Biochemist: The target is a metallopeptidase from the TACK group, possibly just one domain of it: MEDRFKALVVWLILNGKTEKALELLARHYGVDKPKLRVGLPKGKRRKAFGCYTAKDKVISVLNGETLKQPFVILHEFYHHLRTNVDMKHKGTEKYADKFAEDYIQAYKRIGKINNQEKVSFERN

The starting nanobody is: EVQLVESGGGLVQPGGSLRLSCAASGFTLIPYAVGWFRQAPGQEREFVALIDVDTGVTDYEDSAKGRFTISRDNAKNTVYLQMNSLKPEDTGVYFCAASDLFTSKASDYKYWGQGTQVTVSS

Backbone model:
């Protein structure tokens, strides 16, 4: 059940339905849905693919391709979860990466299970 | 015995409505995504709609949006496709299918029903 929820979220992001993925995530964790924006805030974020601005509760991503990248979206969503207004919650980049990776691994696990059973079925 | 059984197909005039049912036996639908696919003669199975049975999240192919509604009744272990404003191009055999993945790709589905015919014709 938890793996299937995580896999659903990843699928939505990969398929360009990232606003829906954020709605599900917000409902699941009991938080406000963050705003989503294409374009990074000014500054030297040229090596960043995304950022979270807690003041406005905005996830910003580099470009339209980044909107479909589960790692980036979920990494920034973790900051939304853990930094209520991004004031003092700082030591979490490792945990943001792990949060995103846990979702991606759940997607891969569900695909693996499905593919194994599908291969048995598909032999017809 | 794992089975999906479709019902509710038939002949209908353009502009008419049908409600298809997909009842599961031998397993519960809740942990699965359920999709509806249609196949016209000489065509590949085409995605129509899908639902994540647990969360109720849905997705539709473009021509179905606004006309078709997929829903579930977990107490009856059944998924429905309400089809309104039917057009001749909706004609085909409609299959329900189940997958561990929320997916529109027919090749990702592991359980399939035998299909129910929908014919939209004057």
């Amino acid at each position: 059940m938890e793996d299937r929820f995580k896999a659903l979220v990843v699928w939505l992001i990969l398929n360009g339905k990232t606003e829906k993925a954020l709605e599900l995530l917000a409902r699941h964790y009991g938080v406000d849905k963050p705003k989503l924006r294409v374009g990074l805030p000014k500054g030297k974020r040229r090596k960043a693919f995304g950022c979270y601005t807690a003041k406005d509760k905005v996830i910003s991503v580099l470009n339209g391709e980044t909107l479909k990248q589960p790692f980036v979206i979920l990494h920034e969503f973790y900051h939304h979860l853990r930094t209520n207004v991004d004031m003092k919650h700082k030591g979490t980049e490792k945990y943001a990466d792990k949060f995103a990776e846990d979702y991606i691994q759940a997607y891969k696990r569900i695909g693996k299970i499905n593919n194994q059973e599908k291969v048995s079925f598909e032999r017809n | 015995e794992v089975q999906l059984v479709e019902s509710g197909g038939g002949l209908v005039q353009p502009g008419g409505s049908l409600r298809l049912s997909c009842a599961a036996s031998g397993f519960t639908l809740i942990p699965y995504a359920v999709g509806w696919f249609r196949q016209a003669p000489g065509q590949e199975r085409e995605f129509v709609a899908l639902i994540d049975v647990d969360t109720g999240v849905t997705d539709y192919e473009d021509s179905a949006k606004g006309r078709f509604t997929i829903s579930r009744d977990n107490a009856k272990n059944t998924v429905y496709l309400q089809m309104n404003s039917l057009k001749p191009e909706d004609t085909g055999v409609y299959f329900c299918a189940a997958s561990d993945l929320f997916t529109s790709k027919a090749s990702d589905y592991k359980y399939w029903g035998q299909g129910t015919q929908v014919t939209v014709s004057s």

How does it sit?

Structural biologist: Every structure and binding effect here is computed, not measured. With each chain numbered sequentially, CDR1 meets target Arg4, and CDR2 lies against target Leu8, Lys17, Lys20 and Leu24. CDR3 reaches from target Arg4 and Trp11 to the helix bearing Asn114, Glu117 and Lys118.

Biochemist: What does Pro31Asp do in CDR1?

Structural biologist: Pro31 rests against target Arg4 and makes a backbone hydrogen bond to it. The swap is expected to help, and this variant becomes the current lead. Asp31 keeps that bond, while binder Asp100 loses its salt bridge to Arg4. An acid may suit this positive neighborhood, though the contacts don't explain the gain.

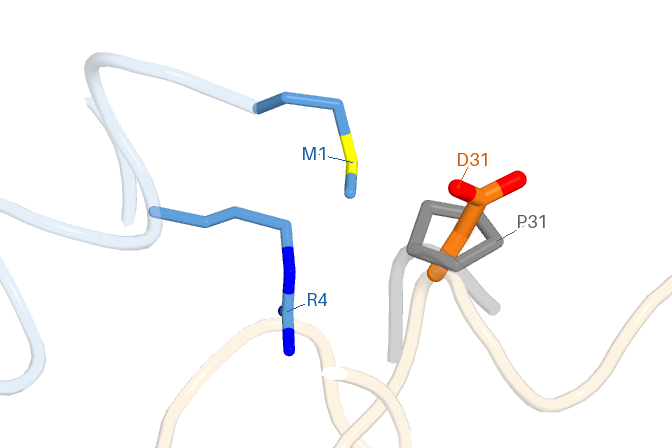
Pro31Asp is shown with the old side chain gray, the new one orange, and target Met1 and Arg4 blue. The close-ups each come from a single predicted structure, whose polar contacts are dashed; the description keeps to bonds found in a majority of the models.

Biochemist: And Ala33Trp, in the same loop?

Structural biologist: Ala33 only grazes target Arg4. Predicted affinity is far lower, and the variant cannot be placed reliably. There is probably no room for so large a ring.

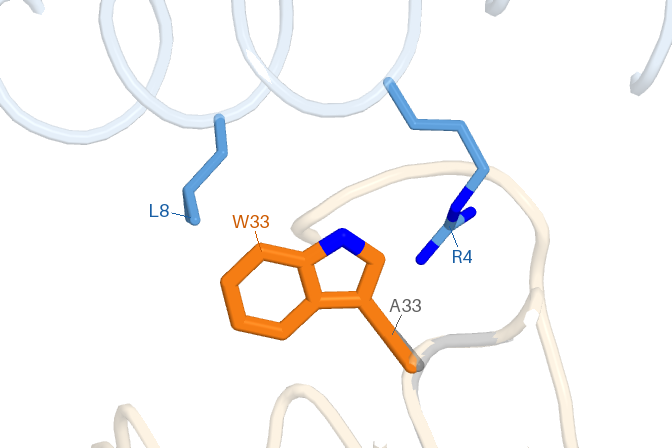
Ala33Trp is overlaid on the earlier pose beside target Arg4 and Leu8.

Biochemist: What about Val57Ser in CDR2?

Structural biologist: Val57 nestles among target Leu8, Leu12 and Leu24. Serine is predicted to weaken binding sharply. No dependable pose emerges, but a small polar group would likely cover those leucines poorly.

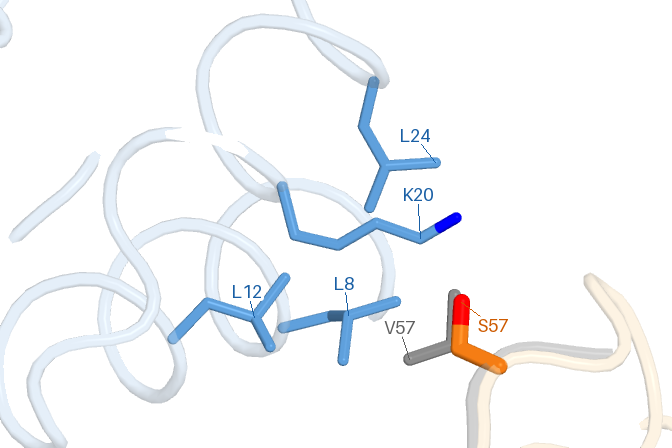
Val57Ser is overlaid on the earlier pose near target Leu8, Leu12 and Leu24.

Biochemist: How does Ser104Thr fare in CDR3?

Structural biologist: Ser104 hardly reaches target Trp11. The swap is predicted to be beneficial and is carried forward. Thr104 lies against the ring, presumably thanks to its added bulk.

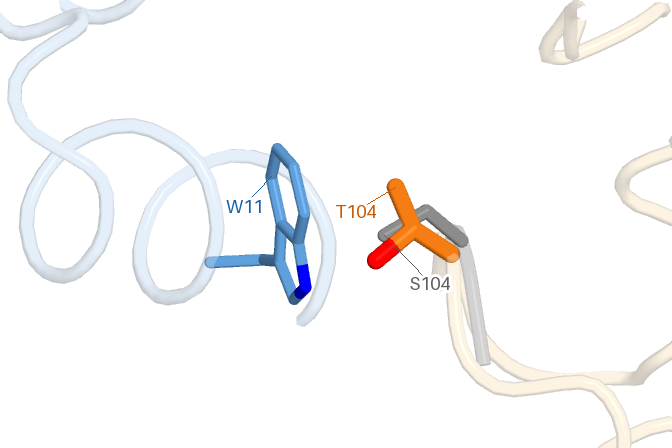
Ser104Thr appears beside target Trp11.

Biochemist: What happens with Lys110Asp in CDR3?

Structural biologist: Binder Lys110 lies along target Glu117 and Lys118, forming a salt bridge with the glutamate. Aspartate is expected to hurt, so lysine stays. Asp110 holds no lasting contact, and binder Asp100 loses its hold on target Asn114. A short acid probably lacks reach and is repelled by Glu117.

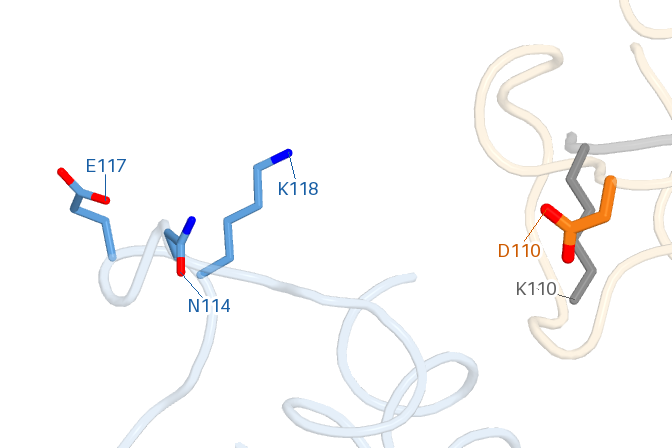
Lys110Asp is drawn with target Asn114, Glu117 and Lys118.

Biochemist: And Val57Tyr?

Structural biologist: In the current lead, Val57 touches target Leu8 and Leu24. Tyrosine is predicted to be very harmful, and the pose becomes uncertain. Taken with serine, this suggests that the patch needs a compact hydrophobic side chain.

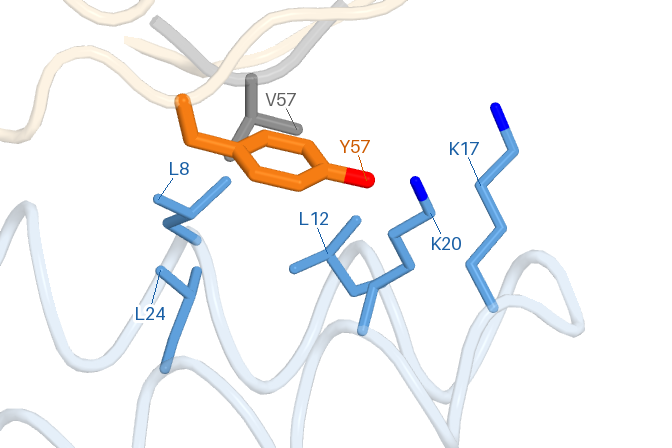
Val57Tyr is shown near target Leu8, Leu12 and Leu24.

Biochemist: What does Asp100Arg/Asp108Glu do in CDR3?

Structural biologist: Both aspartates make backbone hydrogen bonds to target Asn114. Asp100 makes another to target Arg4 and sits near the like charge of target Glu117. Predicted affinity is higher, and both swaps enter the current lead.

The backbone bonds persist. Arg100 takes over the Glu117 salt bridge from binder Lys110, and binder Tyr32 gains a hydrogen bond to that glutamate. Turning repulsion into attraction is a plausible cause, but this round doesn't separate the swaps.

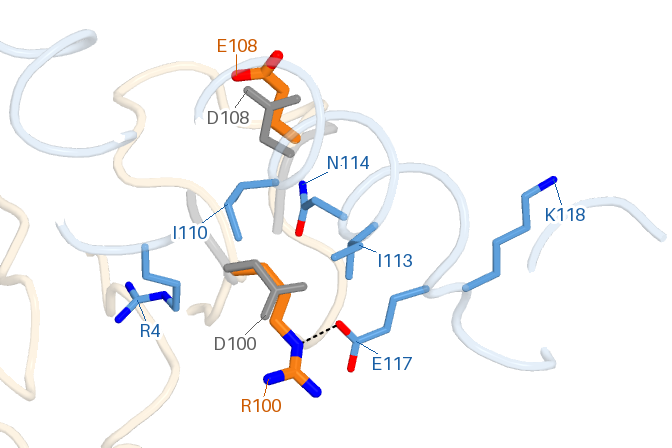
Asp100Arg/Asp108Glu appears with target Arg4, Asn114, Glu117 and Lys118.

Biochemist: What about the neighboring Ser99Leu?

Structural biologist: Ser99 hydrogen-bonds to target Asn114. The swap is predicted to be strongly deleterious. Leucine touches Asn114 without bonding, binder Arg100 loses its contacts there, and binder Tyr32 loses its bond to target Glu117. The bulk likely disrupts a close polar network.

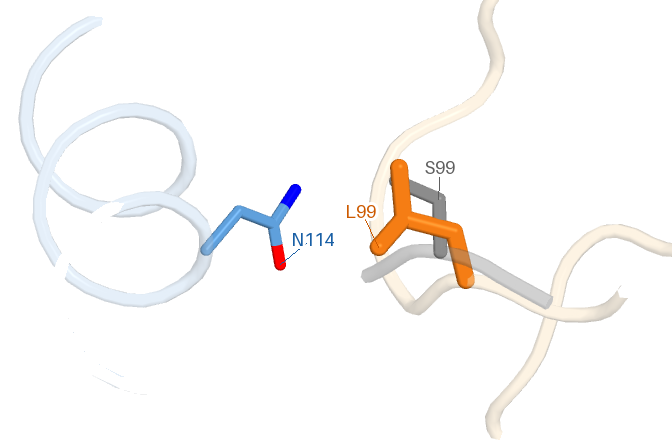
Ser99Leu is drawn beside target Asn114.

Biochemist: How about Lys110Ile?

Structural biologist: Binder Lys110 now leans on target Asn114 and Glu117 without a salt bridge. Isoleucine is predicted to strengthen binding and is kept. It retains those contacts and adds target Lys118 and Phe121, and binder Tyr111 also meets Phe121. With binder Arg100 pairing with Glu117, this position probably gains more from hydrophobic packing than from charge.

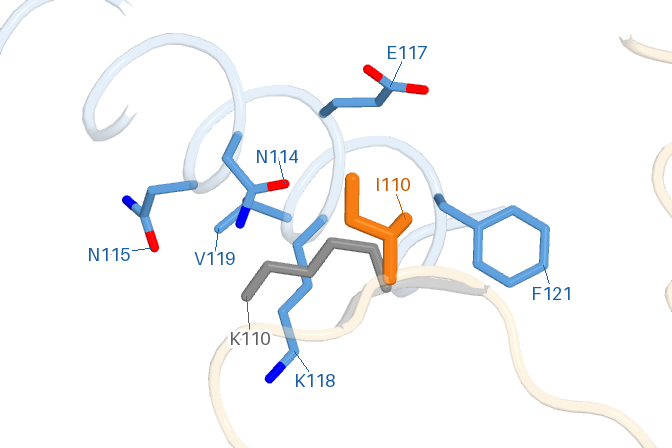
Lys110Ile is shown with target Asn114, Glu117, Lys118 and Phe121.

Biochemist: What comes of Arg100Glu/Ile110Lys?

Structural biologist: Arg100 pairs with target Glu117, while binder Ile110 covers the target helix from Asn114 to Phe121. Together the swaps are expected to hurt badly. Lys110 bridges to Glu117, but the helix packing disappears, and Glu100 loses Asn114 and brings a like charge near Glu117. Repulsion and lost packing may both contribute.

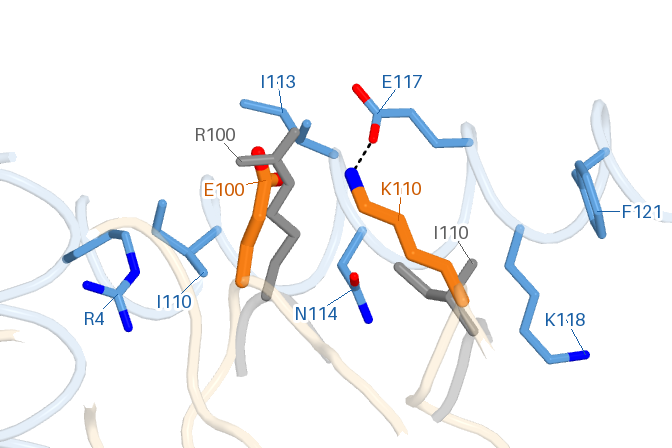
Arg100Glu/Ile110Lys appears with target Arg4, Asn114, Glu117 and Phe121.

Biochemist: And Ile30Gln/Thr58Glu?

Structural biologist: Ile30 in CDR1 just brushes target Arg4, and Thr58 in CDR2 has a backbone hydrogen bond to target Lys20. The pair is predicted to be neutral, and the current lead stands. Gln30 remains peripheral, Glu58 has no stable contact, and binder Tyr32 loses its packing against target Glu117. Those contacts seem to matter little.

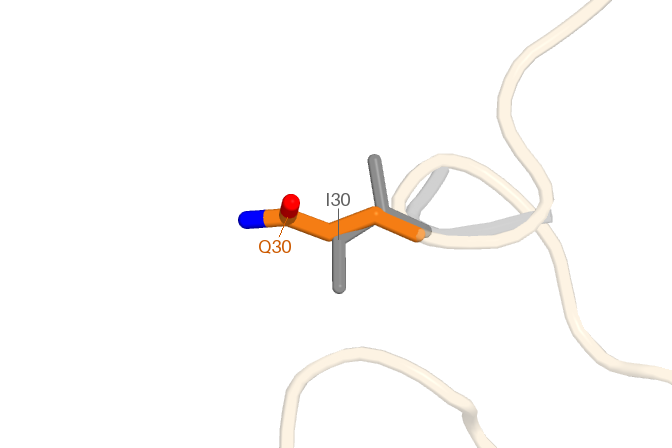
Ile30Gln is shown with no target residue near enough to draw.

Biochemist: What about Val57Ser/Ile110Lys?

Structural biologist: Val57 covers target Leu8 and Leu24, and binder Ile110 lies along the target's Asn114 helix. Predicted affinity is much lower, with no trustworthy pose. Both hydrophobic contacts presumably suffer, though Val57Ser was already very costly alone.

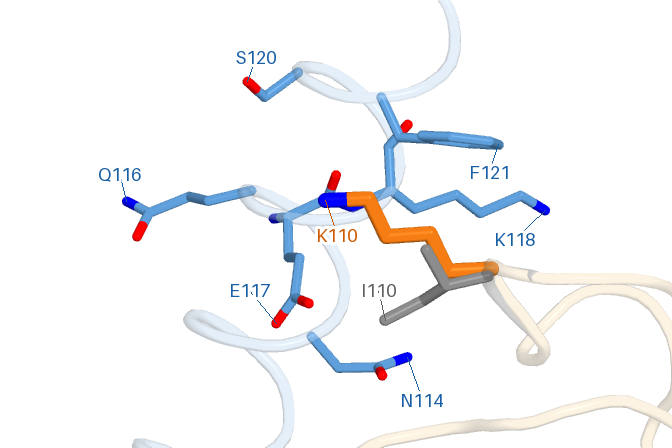
Ile110Lys is overlaid on the earlier pose near target Asn114, Glu117, Lys118 and Phe121.

Biochemist: How does Phe102Pro/Tyr111Arg fare in CDR3?

Structural biologist: Phe102 contacts target Leu8 and Trp11. Tyr111 hydrogen-bonds to target Glu117 and rests against it and Phe121. The pair is predicted to weaken binding greatly. Pro102 keeps the packing and backbone bond with Trp11 but loses Leu8, and Arg111 finds no steady partner. Losing either aromatic ring could be responsible.

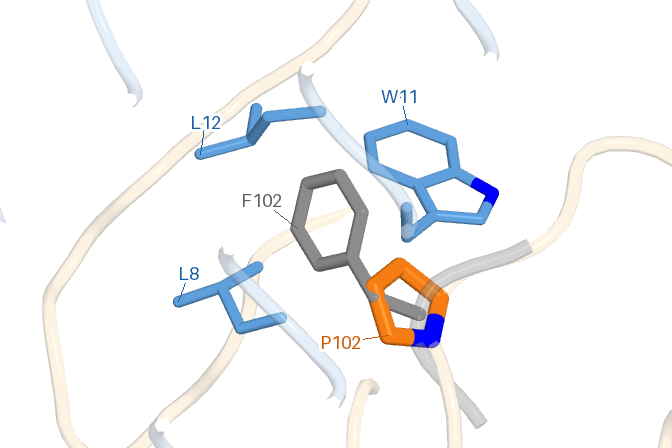
Phe102Pro is drawn with target Leu8, Trp11 and Leu12.

Biochemist: What does Asp31Glu do?

Structural biologist: Asp31 has its backbone hydrogen bond to target Arg4. The swap is predicted to be harmless but isn't adopted. Glu31 makes the same bond, so the acid's length appears unimportant.

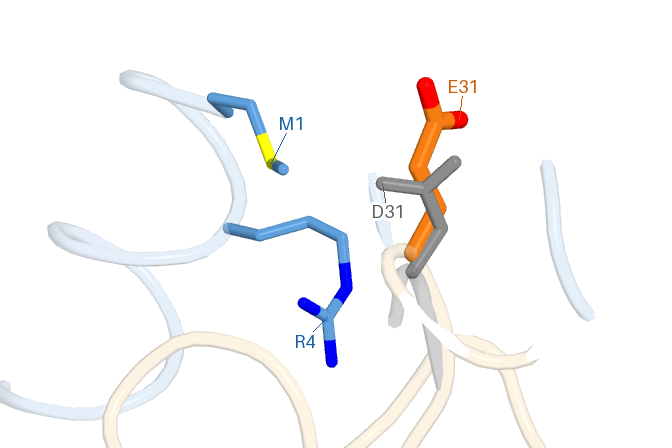
Asp31Glu appears beside target Met1 and Arg4.

Biochemist: And Asp52Gln/Ile110His?

Structural biologist: Asp52 in CDR2 forms a salt bridge with target Arg4 and touches Leu8, while binder Ile110 spans target Asn114 to Phe121. The combination is predicted to be highly deleterious. The nanobody shifts: Gln52 keeps only Leu8, and binder Asp31 and Arg100 lose their bonds to Arg4. His110 hydrogen-bonds to Asn114 but leaves target Glu117 and Phe121. The new bonds apparently cannot repay the losses, and neither swap can be singled out.

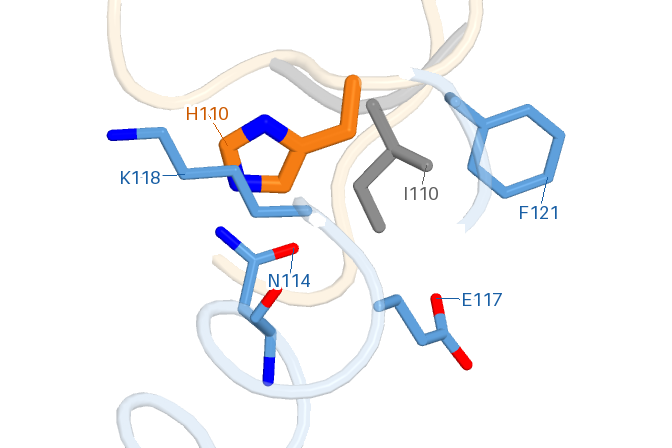
Ile110His is shown with target Asn114, Glu117, Lys118 and Phe121.

Biochemist: What happens with Thr104Asp?

Structural biologist: Thr104 sits against target Trp11. Predicted affinity is about the same, so threonine stays. Aspartate also reaches the ring, suggesting that being a little larger than serine matters more than charge.

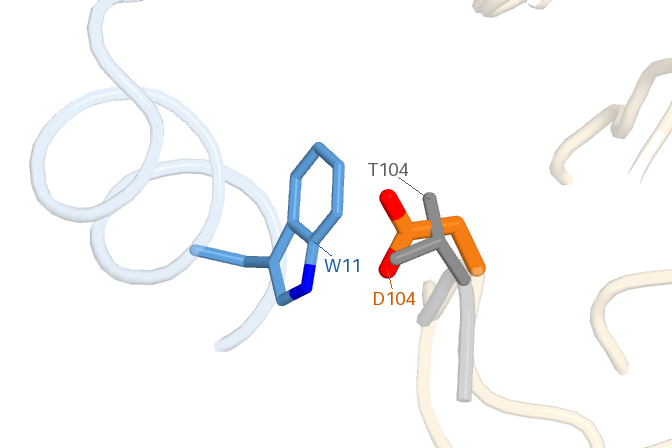
Thr104Asp is drawn beside target Trp11.

Biochemist: How about Tyr109Phe in CDR3?

Structural biologist: Tyr109 only skims target Lys118. The swap is expected neither to help nor to hurt, and is left out. Phenylalanine is equally marginal, so the hydroxyl probably adds little.

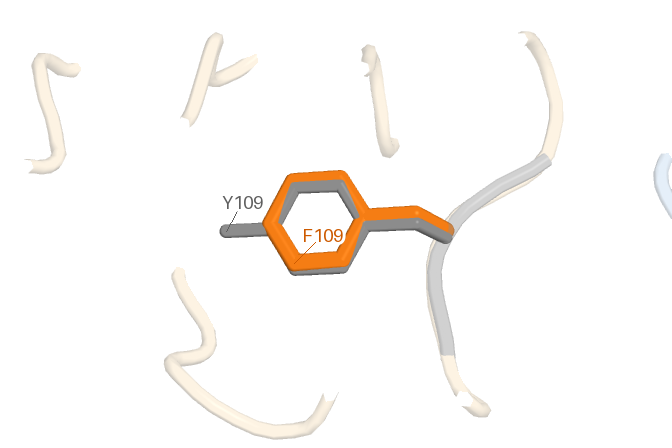
Tyr109Phe is shown with no target residue close enough to include.

Biochemist: And Ser107Thr, in the same loop?

Structural biologist: Binder Ser107 makes a backbone hydrogen bond to target Lys118. Threonine is predicted to be neutral, and serine remains. The bond survives, presumably because it depends little on the side chain.

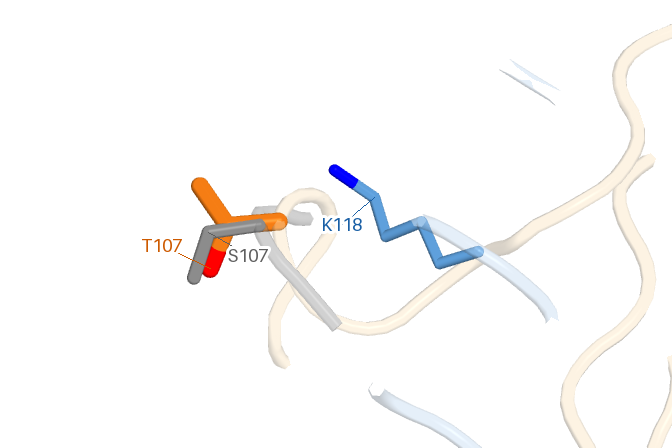
Ser107Thr appears beside target Lys118.

Biochemist: Which design ranks highest overall?

Structural biologist: The one carrying Pro31Asp/Asp100Arg/Ser104Thr/Asp108Glu/Lys110Ile, with a confidently modelled interface and far higher predicted affinity than the start: EVQLVESGGGLVQPGGSLRLSCAASGFTLIDYAVGWFRQAPGQEREFVALIDVDTGVTDYEDSAKGRFTISRDNAKNTVYLQMNSLKPEDTGVYFCAASRLFTTKASEYIYWGQGTQVTVSS

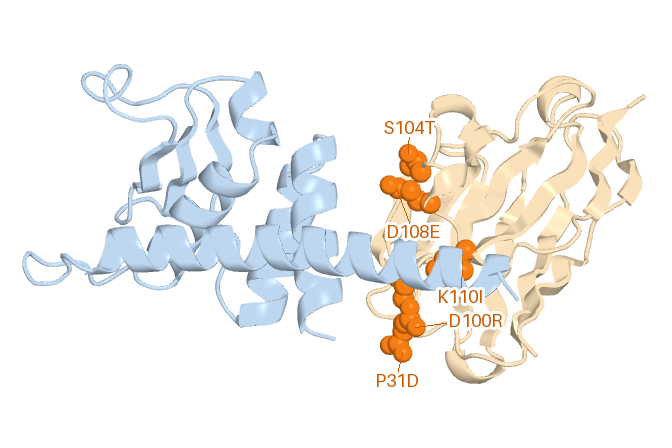
The whole final complex shows the target in pale blue, the binder in pale orange, and side chains that differ from the start as orange spheres.

Biochemist: So what does this target want from a binder?

Structural biologist: The predictions favor compact hydrophobic side chains at two sites: binder Val57 on the target's leucine patch, and binder Ile110 reaching target Phe121. They also favor a polar network, with a small Ser99 bonding to target Asn114 and Arg100, introduced alongside Glu108, facing target Glu117. Either acid suits binder position 31 near target Arg4, and threonine or aspartate at 104 reaches target Trp11. Binder Asp52, Phe102 and Tyr111 look worth keeping, though that evidence comes from paired swaps.

Binder positions 30, 58, 107 and 109 tolerate the swaps tried. The predictions argue against bulk at 33 or 99, serine or tyrosine at 57, and acids at 100 or 110 beside target Glu117.